Nanobody variants against ribonuclease P protein component

The target is the ribonuclease P protein component from Microbacteriaceae.

Target sequence: MLARANRVTSAGDYRVTVRRGRRFVGAHTVAYVRPNPESTQVRFGFIVAKNVGSAVRRNTVRRRLKAASFEMVGSMAPGTDVVIRALPGAFDASWVTLRAEVVRAVTKGVM

Starting nanobody, numbered sequentially along the chain: QVQLQESGGGLVQAGGSLRLSCAASGNISSDSIMGWYRQAPGKEREFVAAIPGTDITVYADSVKGRFTISRDNAKNTVYLQMNSLKPEDTAVYYCASENGRYWGQGTQVTVSS

Predicted starting complex, target first:
């Protein structure tokens, strides 16, 4: 489970990450990766809007994105904010596909 | 502090292979995200490949299928196996850590036609 210390929690931080971060477009997600050298943590935020589907489908996608992000937190250096936006069709992607997409985008973004 | 030392560069004919090594020393986790960049004369440094702490490896489109990144955690070393080399792969190759925190000195790879 992704801890609160590893979450982007403010609207301002979401906005700056989407606006200023490096953008990585996948088939089912867009990742925005921004260095934040003042931070002692790696933080993830998630945008799963109604264009993804029903509330149940959106919650499933959100949970999967959080799980993929949690797998990465332990290996990442502090000082990075990541926002992951789900695209339409994200619910239909397999766990293996969605996980790999997140891992690849975030890895590229911190390199 | 962390030091990254590349080796394995050289001159090779098109179609040939090289294996680059990046030995890491100092206080760096064996599952840290590490990777390779390259820079040709007059060009910006470009991403080549990276290996996170998971089983998933990441490649630039231009090298996918020809290059393989791997890691030996016992030796704290990251490798880049480069097969089917092309003249366009000619560059200085740099080992790098996450967020540009640590960089090696670079190793020259020259691919002749």
């Amino acid at each position: 489970m992704l801890a609160r210390a590893n979450r982007v929690t403010s609207a301002g931080d979401y906005r700056v990450t989407v606006r200023r971060g490096r953008r990585f477009v996948g088939a089912h997600t867009v990742a925005y990766v921004r260095p934040n050298p003042e931070s002692t943590q790696v933080r993830f935020g998630f945008i799963v809007a109604k264009n993804v589907g029903s509330a149940v489908r959106r919650n499933t996608v959100r949970r999967r994105l959080k799980a993929a992000s949690f797998e990465m937190v332990g290996s990442m250096a502090p000082g990075t904010d990541v926002v992951i936006r789900a695209l339409p069709g994200a619910f239909d992607a397999s766990w293996v596909t969605l996980r790999a997409e997140v891992v690849r985008a975030v890895t590229k973004g911190v390199m | 502090q962390v030091q990254l030392q590349e080796s394995g560069g050289g001159l090779v004919q098109a179609g040939g292979s090289l294996r680059l090594s990046c030995a890491a020393s100092g206080n760096i986790s064996s599952d840290s995200i590490m990777g390779w960049y390259r820079q040709a004369p007059g060009k910006e440094r470009e991403f080549v490949a990276a290996i996170p702490g998971t089983d998933i490896t990441v490649y630039a489109d231009s090298v996918k299928g020809r290059f393989t990144i791997s890691r030996d955690n016992a030796k704290n070393t990251v490798y880049l196996q480069m097969n089917s080399l092309k003249p366009e792969d000619t560059a200085v190759y740099y080992c790098a850590s996450e967020n540009g925190r640590y960089w090696g000195q670079g190793t020259q790879v020259t691919v002749s036609s």

All structures and binding effects described here are predicted by computation, not measured in a laboratory.

1. The CDR2 changes P52Y and I56W are predicted to be very harmful. In the starting binder, P52 grazes target V103 and T107, while I56 rests against target A100, V103 and R104. The variant has no reliable pose, perhaps because two large rings cannot fit beside this helix. The starting design remains the parent sequence.

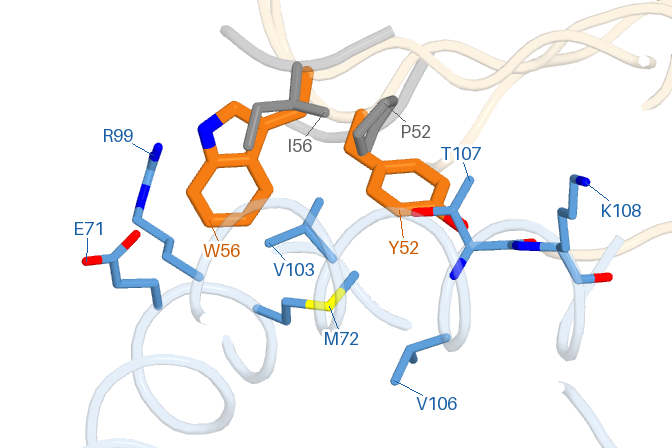
P52Y and I56W laid onto the parent pose near target V103 and T107, with old side chains gray, new ones orange and target residues blue. The close-ups each come from a single predicted structure, whose polar contacts are dashed; some don't hold up in repeat predictions, and the text doesn't count them.

2. D31P in CDR1, P52A in CDR2 and G100R in CDR3 are together predicted to be neutral. Positions 31 and 52 make only light contact before and after. R100 adds a hydrogen bond to the backbone of target M111, but sits near the like charge of target R22. Binder D55 loses its salt bridge with target R99, so gains and losses may cancel. The parent sequence is unchanged.

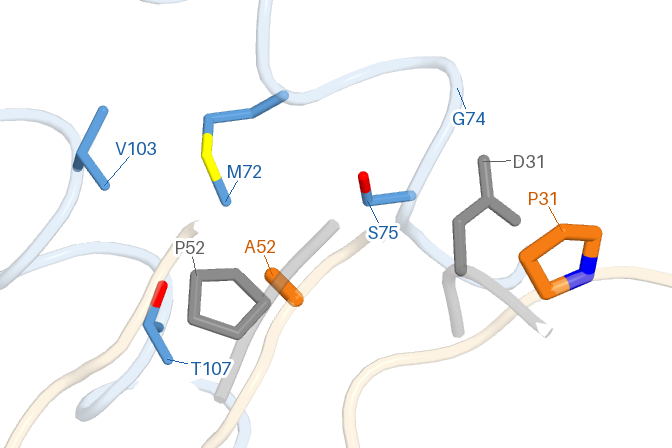
D31P and P52A beside target G74, S75 and T107.

3. With D31P in CDR1 and N99F and G100R in CDR3, the nanobody is predicted to bind better. F99 trades the asparagine's hydrogen bond to target T80 for packing against target V33, R34, P35, T80 and V110, keeping the backbone bond to V110. R100 again bonds to target M111. The neutral variant 2 shares D31P and G100R, so the ring covering this partly nonpolar patch is a likely contributor. This becomes the parent sequence.

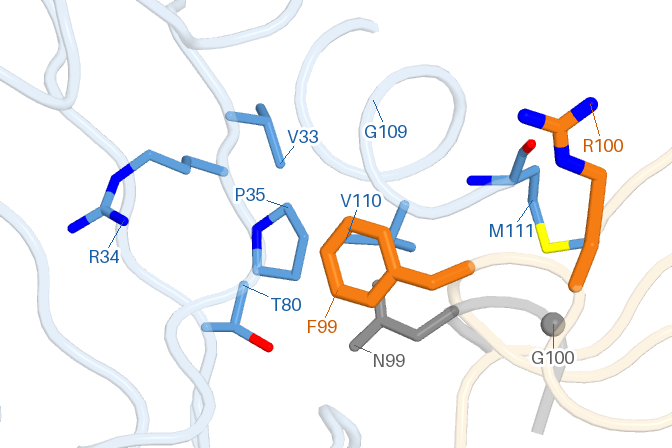
N99F and G100R among target V33, P35, T80, V110 and M111.

4. P31N in CDR1, T54V and T57A in CDR2, and E98A in CDR3 are predicted to be deleterious. Binder E98 lies against target M76, A77 and V110 and hydrogen-bonds to the A77 backbone, whereas alanine hardly reaches that surface. V54 adds contact with target V103, and positions 31 and 57 stay peripheral. No single change can be blamed, and none is kept.

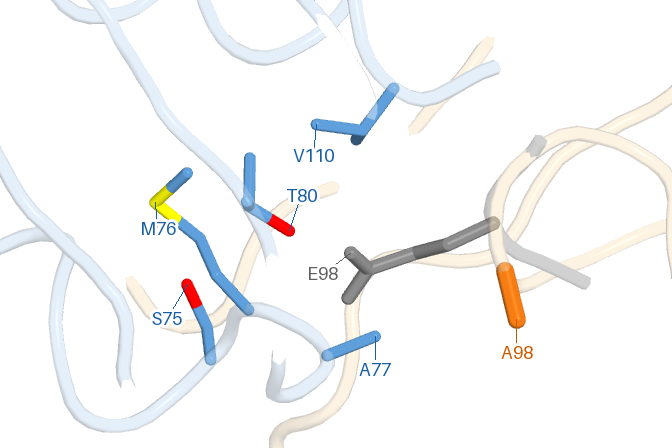
E98A facing target M76, A77 and V110.

5. The CDR2 pair P52A and I56L is predicted to be beneficial. A52, like the proline, only brushes the target. L56 gives up isoleucine's packing on target R99, A100, V103 and R104 for light contact extending toward target E71 and M72. Binder F47 gains contact with target K108, and binder Y59 a backbone hydrogen bond to target R104, although the D55 salt bridge is lost. A slight reseating along the helix may explain the result. Both changes enter the parent sequence.

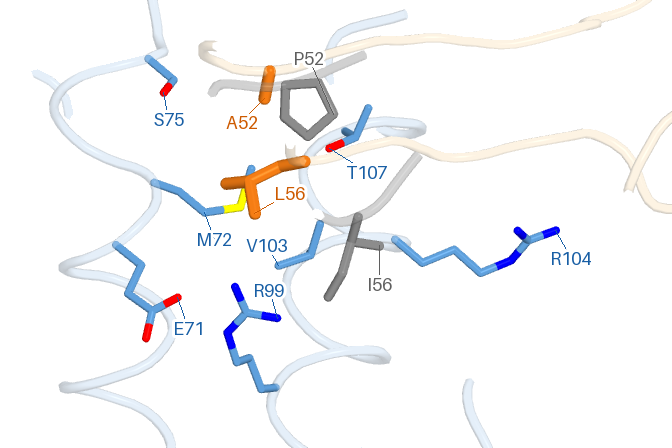
P52A and I56L near target M72, V103 and R104.

6. A variant carrying P31W and M34F in CDR1, V58S in CDR2 and R100Y in CDR3 is predicted to bind much worse. In the parent sequence, P31 skims target G74 to M76, M34 skims target M111, V58 lies along the target helix, and R100 bonds to target M111. No dependable pose emerges, possibly because three new rings crowd the interface. The variant is dropped.

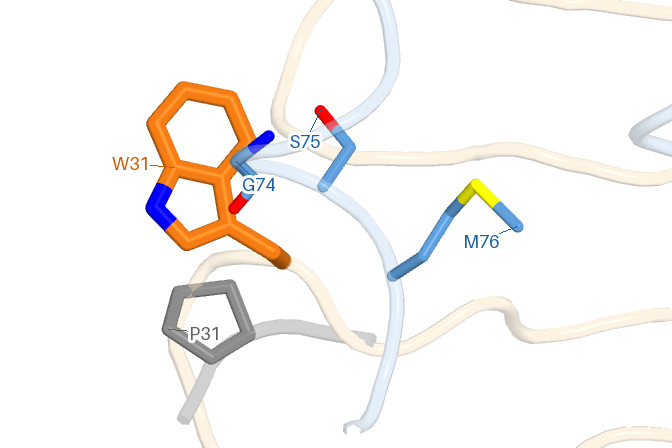
P31W laid onto the parent pose beside target G74, S75 and M76.

7. Restoring the starting residues through L56I in CDR2 and F99N and R100G in CDR3 is predicted to be harmful. I56 sits against target V103. N99 recovers its hydrogen bond to target T80 but covers less of the surrounding patch, and G100 loses the hold on target M111. This supports the value of the three replaced residues as a group, and the parent sequence retains them.

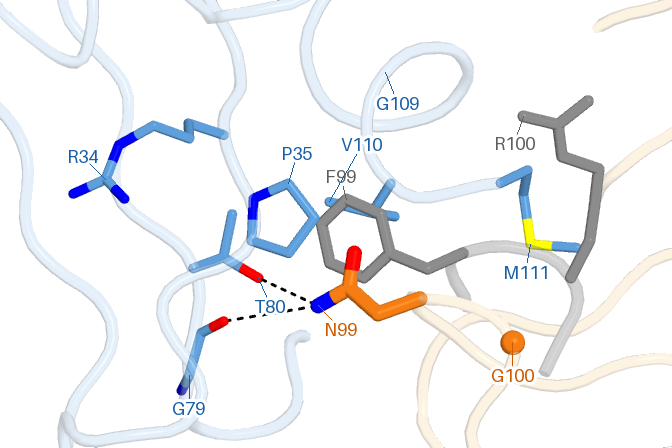
F99N and R100G near target P35, T80, V110 and M111.

8. S32Y in CDR1, L56K in CDR2, and E98G and R101Y in CDR3 are predicted to be strongly deleterious. Y32 gains packing against target M76 and A77, which G98 no longer holds, and position 101 remains marginal. K56 lies against target E71, M72 and V103 but brings a positive charge close to target R99, a plausible penalty. The parent sequence stands.

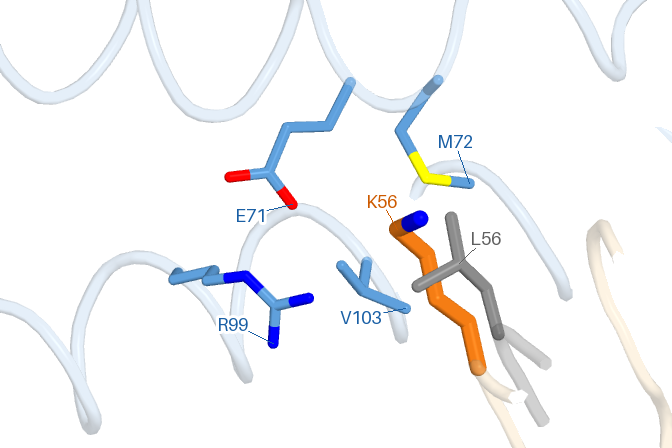
L56K among target E71, M72, R99 and V103.

9. D55S and V58S in CDR2, with A96V and E98R in CDR3, are predicted to be helpful. S58 replaces some of valine's packing with a hydrogen bond to target T107, and the larger V96 reaches properly onto target M111. Position 55 has no lasting contact either way. R98 loses the glutamate's contacts with target M76 and A77, so these appear dispensable. Binder P31, A50 and L56 settle against target S75, T107 and M72, respectively. All four changes join the parent sequence.

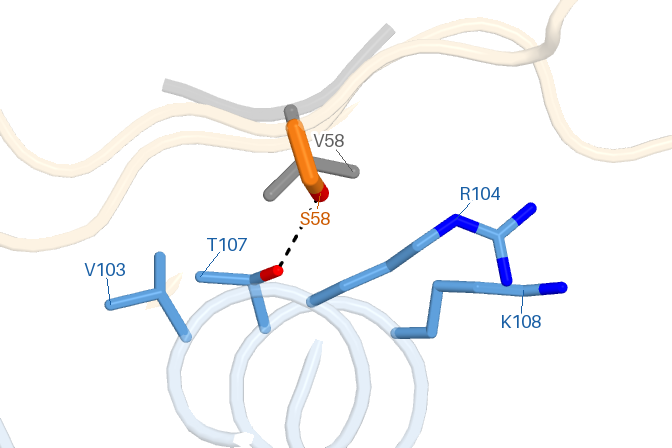
V58S beside target R104, T107 and K108.

10. With S32Y in CDR1 and F99W in CDR3, the design is predicted to bind much worse. Y32, like the serine, only grazes target S75. W99 spreads onto target V33 and G109 but loses the backbone hydrogen bond to target M111, and binder P31 loosens from target S75. The larger ring may disturb the fit, though the tyrosine could also be responsible. Neither is kept.

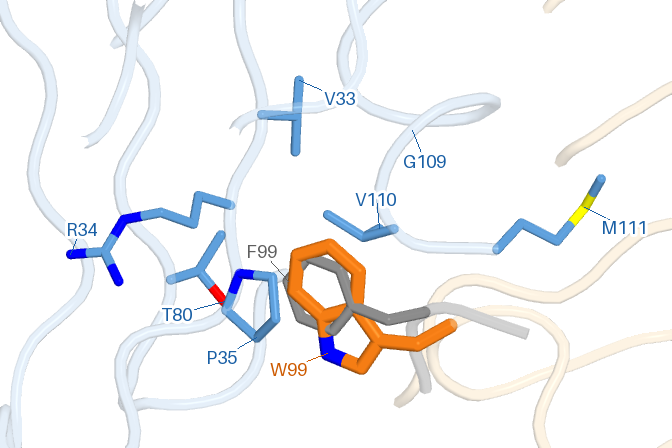
F99W among target V33, P35, T80, V110 and M111.

11. P31E in CDR1, with S97N and R98P in CDR3, is predicted to be very harmful. The pose shifts. E31 exchanges proline's packing for a backbone hydrogen bond to target S75, N97 loses its slight contact, and P98 moves onto target T107 and M111. Binder I33 and F47 both come away from target M111, and losing this nonpolar cover probably matters. The parent sequence is retained.

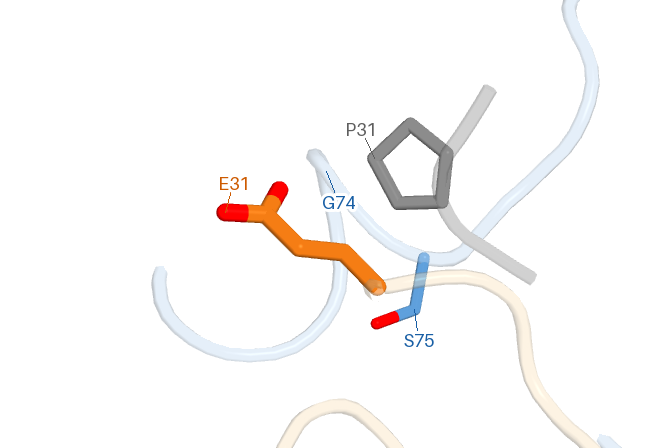
P31E beside target G74 and S75, with the parent binder laid onto the new pose.

12. The combination of S32R in CDR1, A50M in CDR2, and R98L and R100E in CDR3 is predicted to bind far worse. It yields no trustworthy pose. In the parent sequence, S32 and R98 make little contact, A50 rests on target T107, and R100 meets target R22 and M111. Glutamate might be expected to suit target R22, but it does not rescue this set, in which methionine may be too long for position 50. The set is discarded.

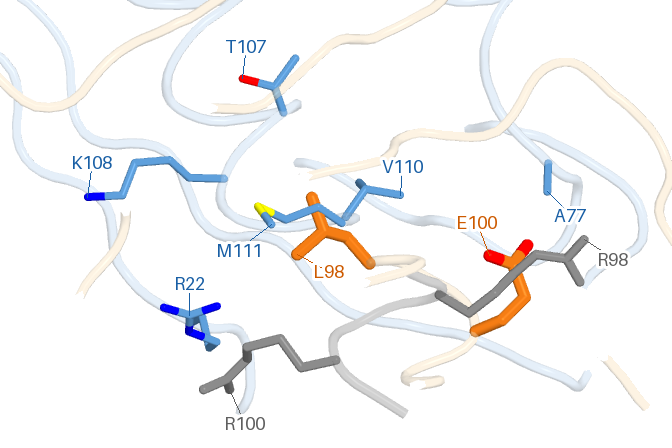
R98L and R100E laid onto the parent pose near target R22, V110 and M111.

13. P31N in CDR1 and L56F in CDR2 are predicted to be strongly deleterious. N31 keeps proline's contacts with target S75 and M76, while F56 adds target E71 and S75 to leucine's contacts with M72 and V103. The contacts do not explain the decline, although losing proline could make CDR1 less rigid. The parent sequence stays.

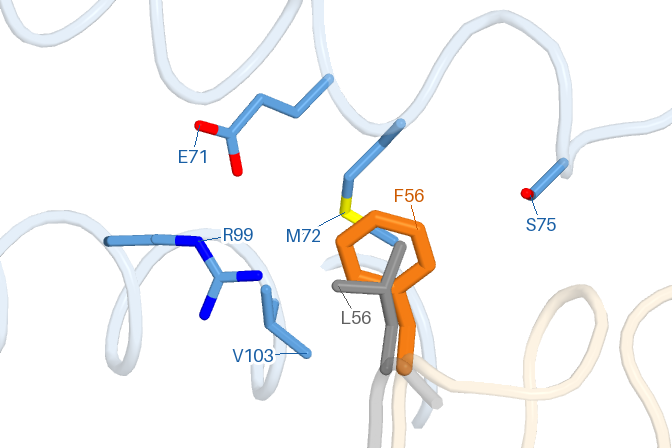
L56F against target E71, M72, S75 and V103.

14. With P31N in CDR1, L56I and S58V in CDR2, and R98N in CDR3, the nanobody is predicted to bind much worse. N31 swaps packing for a backbone bond to target S75, I56 loses target M72, and V58 cannot hydrogen-bond to target T107. N98 remains peripheral. Binder F99 also loses its backbone bond to target M111. These losses probably add up, and the changes are not carried forward.

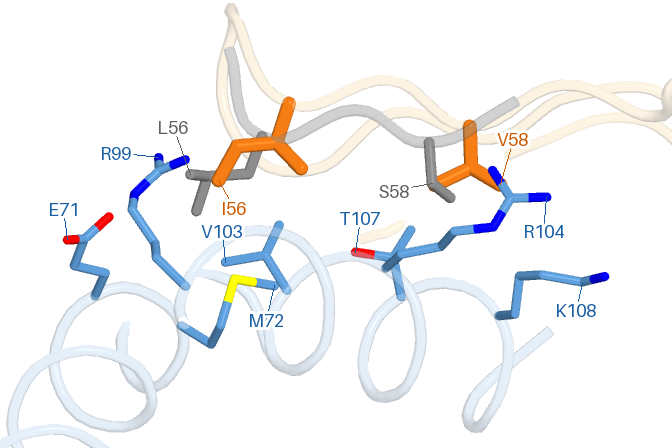
L56I and S58V near target M72, V103, R104 and T107.

15. L56F in CDR2, with V96I and S97T in CDR3, is predicted to be harmless, though no improvement. F56 makes the same contacts as in variant 13, I96 stays against target M111, and T97 remains at the margin. Phenylalanine can therefore be tolerated at 56, which points toward P31N as the earlier problem, unless the CDR3 changes compensate here. The parent sequence is unchanged.

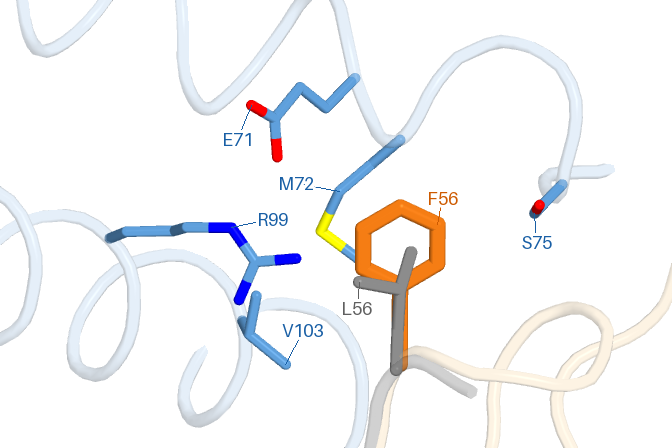
L56F beside target E71, M72, S75 and V103.

16. S32Y in CDR1 and S58I in CDR2 are predicted to be harmful. Y32 adds nothing to serine's light contact with target S75. I58 lies along target R104, T107 and K108 without serine's hydrogen bond, while binder A50 and L56 lose their packing on target T107 and M72. The bulkier residue may hold CDR2 off the helix. Neither change is kept.

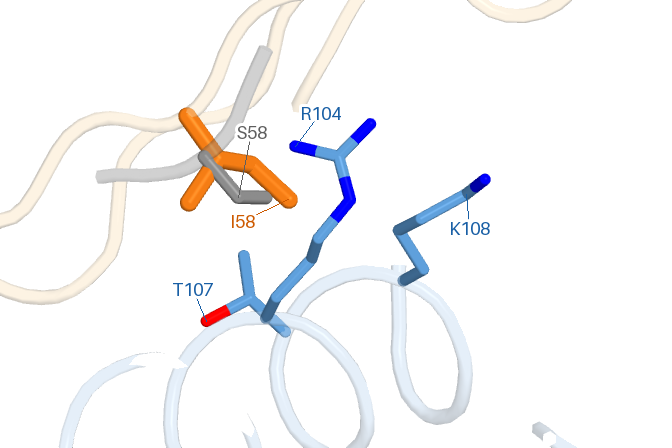
S58I against target R104, T107 and K108.

The best design is variant 9, which is predicted to bind far better than the start and has a confidently modelled interface. It carries D31P, P52A, D55S, I56L, V58S, A96V, E98R, N99F and G100R.

Final sequence: QVQLQESGGGLVQAGGSLRLSCAASGNISSPSIMGWYRQAPGKEREFVAAIAGTSLTSYADSVKGRFTISRDNAKNTVYLQMNSLKPEDTAVYYCVSRFRRYWGQGTQVTVSS

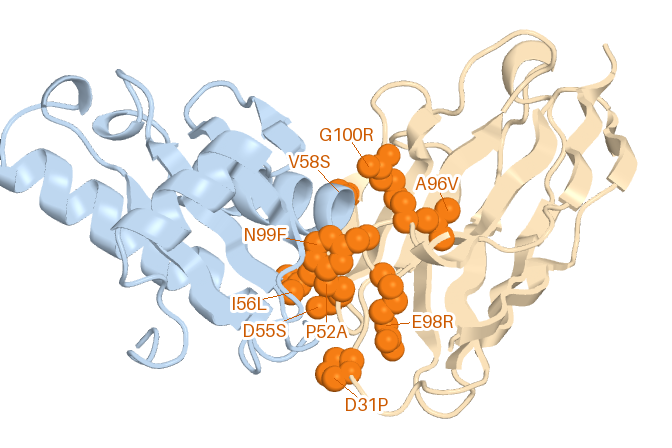
The final complex, with the target pale blue, the binder pale orange and side chains that differ from the start as orange spheres.

The predictions favor a binder that surrounds target V110 and M111, at the end of the chain, with nonpolar side chains. Binder I33, Y37, F47 and V96 cover M111, while F99 and R100 make backbone hydrogen bonds to this segment. Phenylalanine at 99 also covers the target patch around P35 and T80. Along the target helix, the favored residues are a small alanine at 50, a hydrophobic residue such as leucine at 56, and a serine at 58 that can hydrogen-bond to target T107. Proline at 31 suits the target loop at S75 and M76.

The predictions argue against replacing P31, putting tyrosine or arginine at 32, using tryptophan or lysine at 56, or enlarging F99, although each of these was tried only alongside other changes. Extra contact does not by itself improve predicted binding, and changes that pull the binder away from target M111 are best avoided.